The target is holo-[acyl-carrier-protein] synthase from an unclassified Oleiphilus.

Target sequence: MTVKGIGNDLVEIQRIARSLERYGERFAKRILSPNEFDSFLESNRPDNFLAKRFAVKEAVSKALGTGVSQGITWHDIELAHSVSGQPVAVLHQKAKLKMEEMGAETIHISLSDESGLVSAFAVLS

Starting minibinder: GLSEDVQELIDARRGDLPGWLFLAIEMLGETYASDEQLREFLEENRDATPEELYDAKEAFADEMERERNQ

This is the structural model for those sequences.
């Protein structure tokens, strides 16, 4: 098994919060899928919620080698959780096709947040 | 969205700017700034580091908001 791609991202929660303040829910809707947006509306920590999803989407898009471009949208990469509560990435549409094109079978992600920053890391294998 | 030439100016920075910053700039053009104002902003800041661009974007957004609210 070999690593097919790797990506990471570091997000300052306050900068996400500033954009959410300036543009309102439209900003969140650009980043979050409909299902993620429903969860965002219920979150007690909307800035943190959004920053985590953003960081994951960025890290995964970097692991794909594309960024959020080439037909891959923010909505094509979702952050979900396993039964045990572990974060997992779910890829759809062109993001899923790109992963398959690279010969990658598995995506692994890790998240941390500390001191107003969110770190996300993604490995395709 | 944005006009094609403005989008090309933003896309020229895709490799070295955080994606949330791209989105925030795109939303300025959709919410407050005209295409010409955004084009001028992007050209004035074509060589800005990500940190410099963030600061410039905040100042630009504040100014656009004031003009809209007059």

Every structure and binding outcome here is a prediction drawn from a modelled interface, not a measurement.

## Trial 1

Problem: What happens when A24M and T31W enlarge two side chains in the binder's helix 2?

Solution: The modelled interface deteriorates. Originally, binder Ala24 hydrogen-bonds through its backbone to target Tyr23, while Thr31 touches that ring and hydrogen-bonds to target Arg26. The variant cannot be placed reliably, perhaps because of crowding, so the starting design remains the current lead.

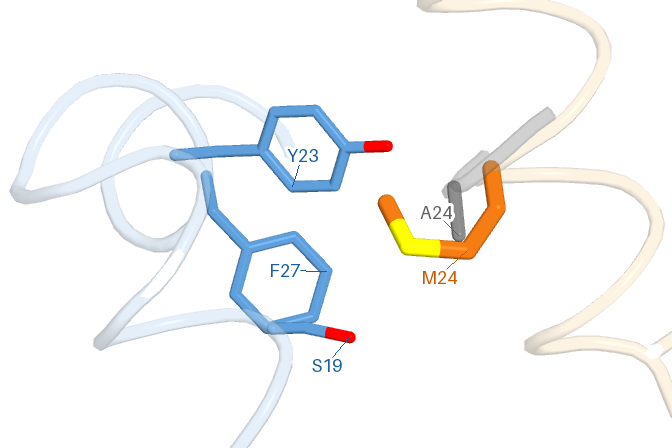
A24M near target Ser19, Tyr23 and Phe27, with the old side chain gray, the new one orange and target residues blue. Throughout, dashed lines are the polar contacts of just the one model drawn; the description keeps to bonds found in a majority of the models.

## Trial 2

Problem: How does W20I in helix 2 fare alongside E58Y and D62Y in helix 4?

Solution: It scores far below the current lead, with no dependable pose. Isoleucine replaces the broad ring lying against target Arg15, Ile16 and Phe54, and neutral tyrosines cannot reproduce the salt bridges to target Arg18 and Arg22. Either loss could matter.

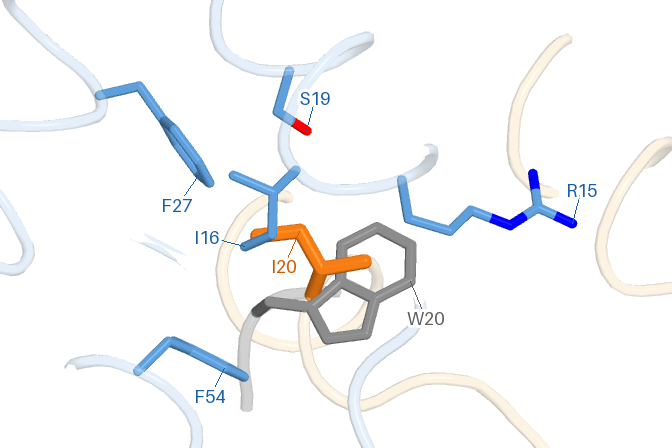
W20I beside target Arg15, Ile16 and Phe54.

## Trial 3

Problem: What does shortening one helix 2 side chain, L28V, do?

Solution: The modelled interaction gets weaker. Valine rests against target Tyr23, which leucine only grazes, but binder Arg14, Trp20 and Met27 lose their respective contacts with target Val68, Ile16 and Arg30. The β-branched residue may shift how the binder sits.

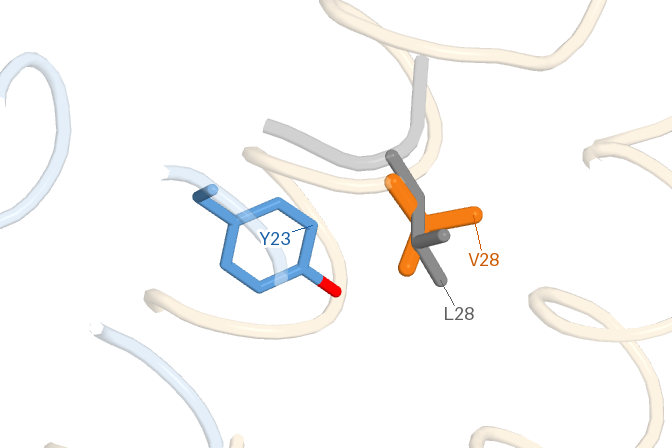
L28V next to target Tyr23.

## Trial 4

Problem: How does the design respond to Y54H, D62Q and E65Y, all in helix 4?

Solution: Its modelled interface deteriorates sharply. In the current lead, binder Tyr54 lies against target Arg15, while Asp62 pairs with target Arg18 and Arg22, and Glu65 with Arg22. The variant's placement is uncertain, but removing two acids opposite arginines is a plausible cost.

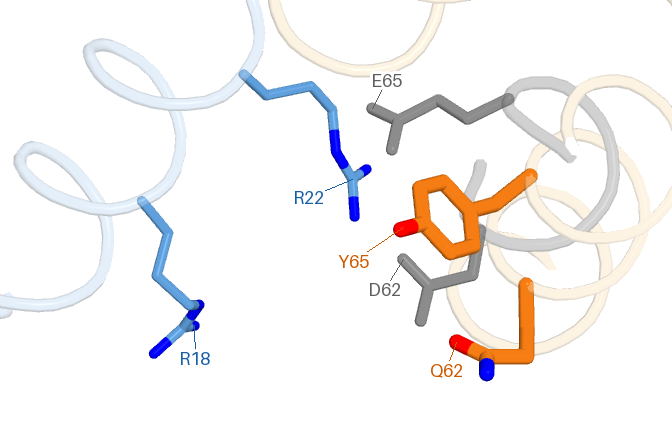
E65Y and D62Q with target Arg18 and Arg22.

## Trial 5

Problem: What if charges give way to hydrophobic groups, through R14F in helix 1 and E51A and E58M in helix 4?

Solution: The modelled interaction gets much weaker, and no trustworthy pose emerges. The replacements cannot supply binder Arg14's hydrogen bond to the backbone of target Val68, or the acids' salt bridges to target Arg15, Arg18 and Arg22.

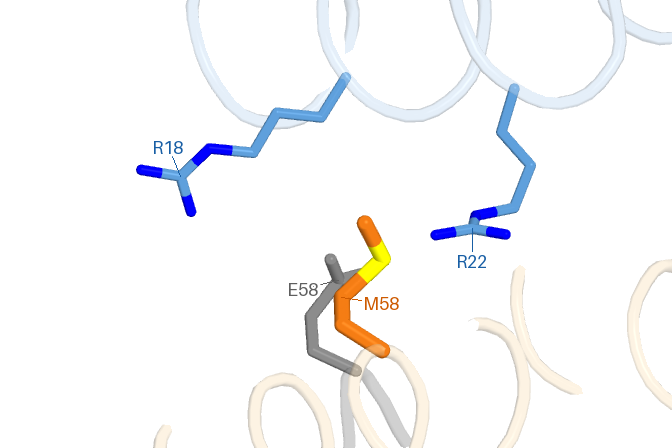
E58M near target Arg18 and Arg22.

## Trial 6

Problem: Where do Y54K and E58Y in helix 4 leave the design?

Solution: It scores far below the current lead. A positive charge replaces the ring against target Arg15, and the acid serving target Arg18 and Arg22 disappears. Repulsion is possible, though the pose is too uncertain to show it.

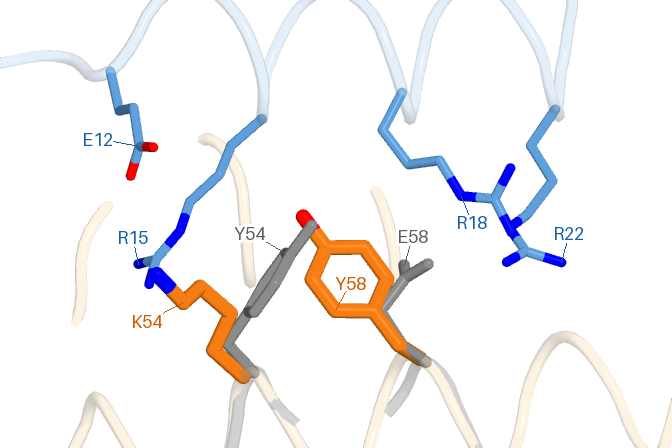
E58Y and Y54K, overlaid on the earlier design's pose, near target Arg15, Arg18 and Arg22.

## Trial 7

Problem: What comes of T31M alone in helix 2?

Solution: The modelled interaction is essentially unchanged, and the current lead stays. Methionine still touches target Tyr23 and trades threonine's hydrogen bond to target Arg26 for packing, while binder Tyr32 loses contact with target Arg22.

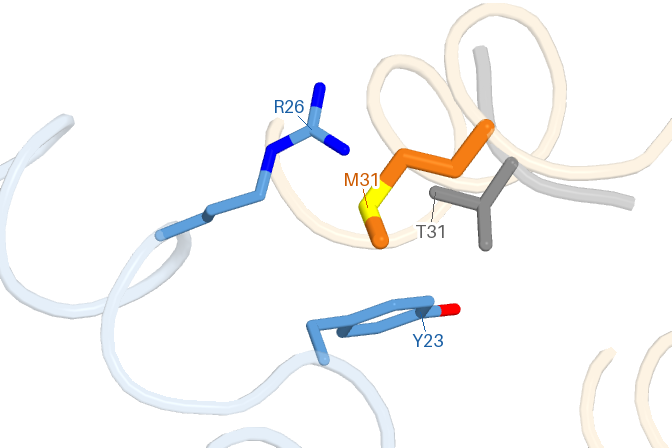
T31M beside target Tyr23 and Arg26.

## Trial 8

Problem: Does T49S, in a binder loop, make a difference?

Solution: Yes, the modelled interface improves, and this variant becomes the current lead. The contacts do not explain why. Neither residue touches the target steadily, and binder Gly19, Trp20 and Glu51 lose their respective contacts with target Glu58, Ile16 and Arg15.

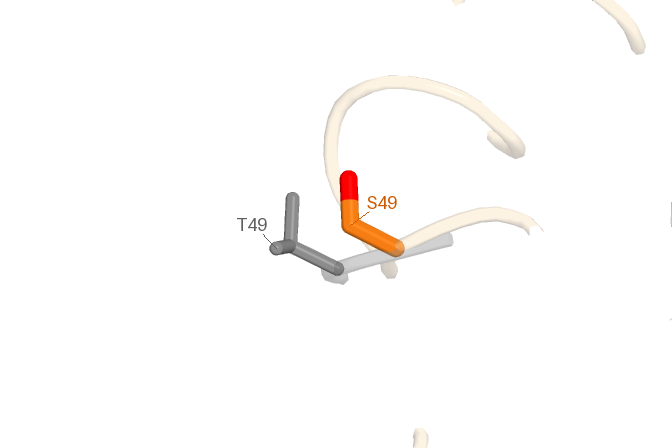
T49S, with no target residue close enough to draw.

## Trial 9

Problem: How do L28V and T31M in helix 2 combine with E65K in helix 4?

Solution: Together they score below the current lead. Both new helix 2 residues contact target Tyr23, but the lysine gives up glutamate's packing and salt bridge with target Arg22. Binder Tyr32 also leaves that arginine, and binder Glu58 parts from target Arg18. The charge reversal may contribute, as may L28V, already unfavorable alone.

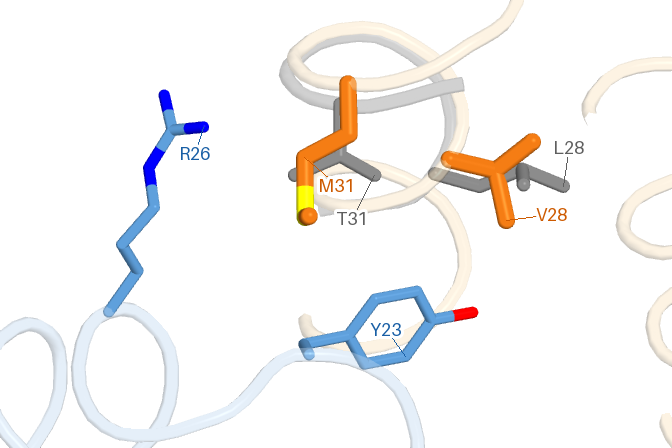
T31M and L28V with target Tyr23 and Arg26.

## Trial 10

Problem: What is the effect of W20Y and T31D in helix 2?

Solution: The modelled interaction gets weaker. Tyrosine keeps tryptophan's packing against target Arg15 and Phe54 and hydrogen-bonds to the arginine, but misses target Val11. Aspartate exchanges contact with target Tyr23 for a salt bridge to target Arg26. Further polar contacts form elsewhere, apparently without making up for the lost packing.

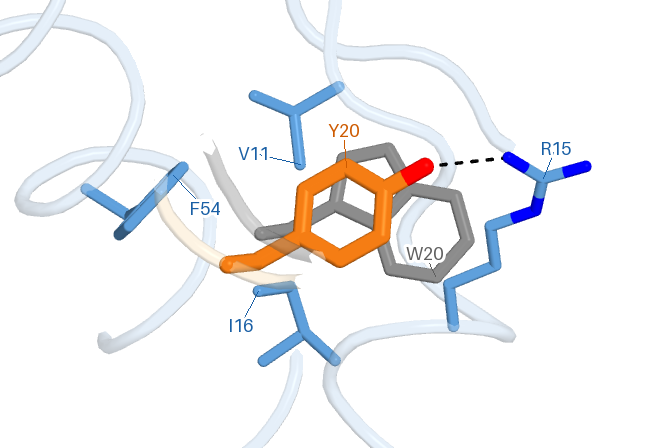
W20Y among target Val11, Arg15, Ile16 and Phe54.

## Trial 11

Problem: What follows from L28D, E30S and Y32H in helix 2?

Solution: The modelled interface deteriorates greatly, leaving the binder's position unresolved. Serine cannot keep the salt bridge to target Arg30, histidine shrinks the ring contacting target Arg22 and Tyr23, and aspartate puts charge where leucine grazes Tyr23. Their separate effects are unknown.

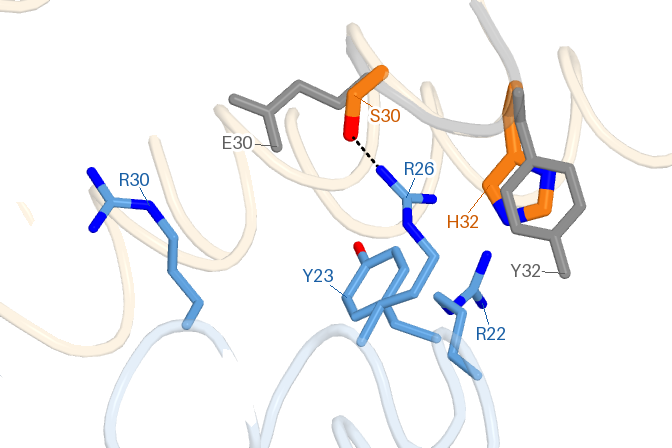
Y32H and E30S near target Arg22, Tyr23, Arg26 and Arg30.

## Trial 12

Problem: How do the aromatic mutations Y54F and E65W fare in helix 4?

Solution: The pair scores far below the current lead and yields no reliable pose. The ring facing target Arg15 loses only its hydroxyl, whereas the acid paired with target Arg22 becomes bulky and neutral. The second change looks more disruptive, but neither is tested alone.

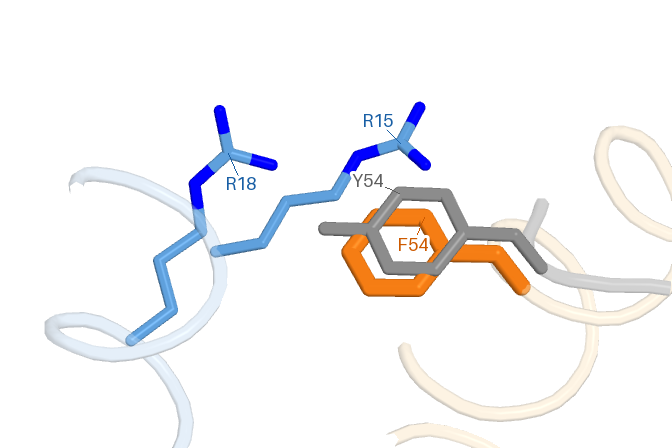
Y54F beside target Arg15 and Arg18.

## Trial 13

Problem: What happens with L23V in helix 2 and D62P in helix 4?

Solution: A much weaker modelled interaction results. Valine retains leucine's contacts with target Phe27, Arg30 and Ile31, and adds target Trp74. Proline, however, loses the salt bridges to target Arg18 and Arg22 and may distort the helix, since neighboring binder Ala61 also leaves Arg22.

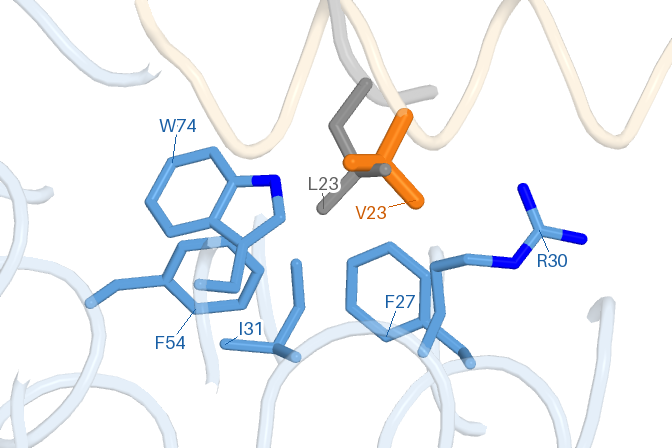
L23V among target Phe27, Arg30, Ile31, Phe54 and Trp74.

## Trial 14

Problem: How does the design take A24R and M27Y in helix 2?

Solution: The modelled interface deteriorates severely. In the current lead, binder Ala24 sits close to target Tyr23, and flexible Met27 fits among target Tyr23, Arg26, Phe27 and Arg30. Larger residues may crowd this patch, though no credible pose is available to confirm it.

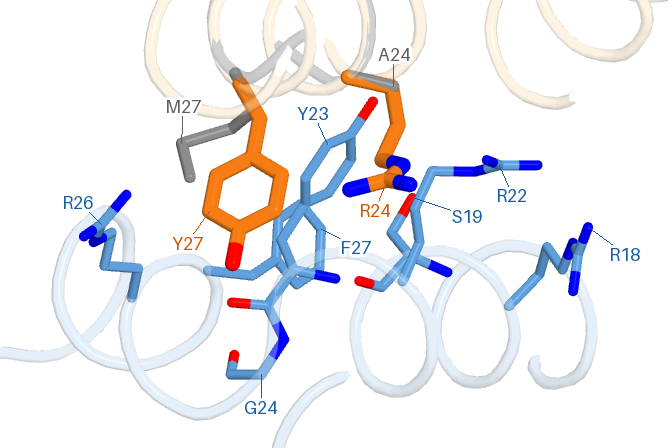
M27Y and A24R, overlaid on the earlier design's pose, near target Tyr23, Arg26 and Phe27.

## Trial 15

Problem: What if T31M in helix 2 joins K57Q and R68A in helix 4?

Solution: The combination scores above the current lead and replaces it. Methionine adds contact with target Arg26 to that with Tyr23, although binder Tyr32 leaves target Arg22. Glutamine removes a positive charge near that arginine, and binder position 68 has no lasting contact before or after. Since T31M alone makes little difference in trial 7, reduced repulsion is a reasonable but unproven explanation.

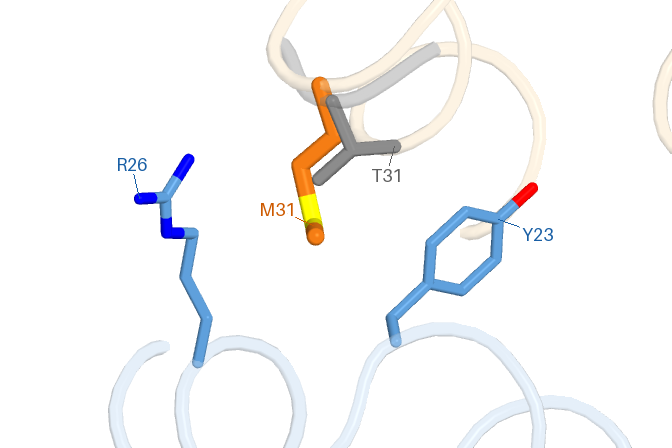
T31M with target Tyr23 and Arg26.

## Trial 16

Problem: What do G19I and E30Y do in helix 2?

Solution: The modelled interaction gets stronger, and both mutations are kept. Where glycine hardly reaches the target, isoleucine nestles against target Phe54, Lys57, Glu58 and Trp74, and its backbone hydrogen-bonds to that glutamate. Tyrosine gives up the salt bridge to target Arg30 and only brushes the surface. The new packing probably drives the gain, though it is not isolated.

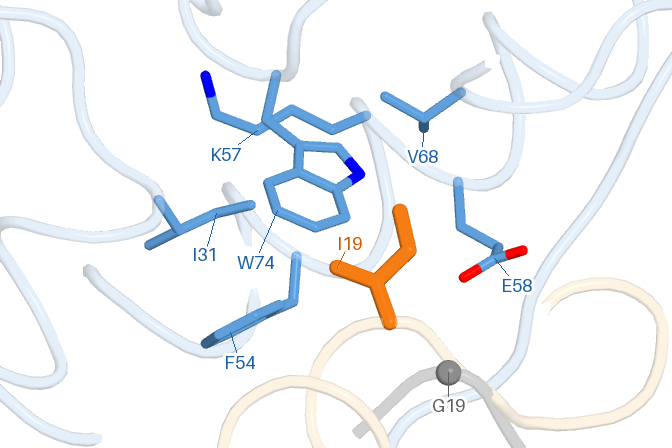
G19I among target Phe54, Lys57, Glu58 and Trp74.

## The resulting design

The best design carries G19I, E30Y, T31M, T49S, K57Q and R68A. Its confidently modelled interface scores far above that of the starting design.

Final sequence: GLSEDVQELIDARRGDLPIWLFLAIEMLGYMYASDEQLREFLEENRDASPEELYDAQEAFADEMEREANQ

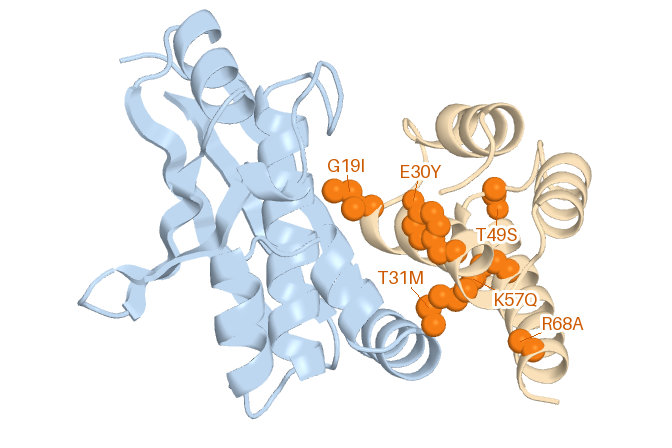
The final complex, with the target pale blue, the binder pale orange and side chains that differ from the start as orange spheres.

## What this target wants

The predictions favor a largely hydrophobic face on binder helix 2. Ile19, Trp20, Phe22 and Leu23 cover the patch around target Phe54 and Trp74, while small Ala24, flexible Met27 and Met31, Leu28 and aromatic Tyr32 surround target Tyr23. Binder Glu26 supplies a salt bridge to target Arg30.

On helix 4, they favor acids facing the target's arginines. Binder Glu51, assisted by Tyr54's ring, meets target Arg15. Binder Glu58 and Asp62 pair with target Arg18 and Arg22, and Glu65 also engages Arg22.

Every variant that replaces one of these helix 4 acids scores lower, though always with several mutations at once. The predictions likewise discourage valine at binder position 28 and, less certainly, a smaller residue at 20, bulk at 24, and proline or added positive charge in helix 4.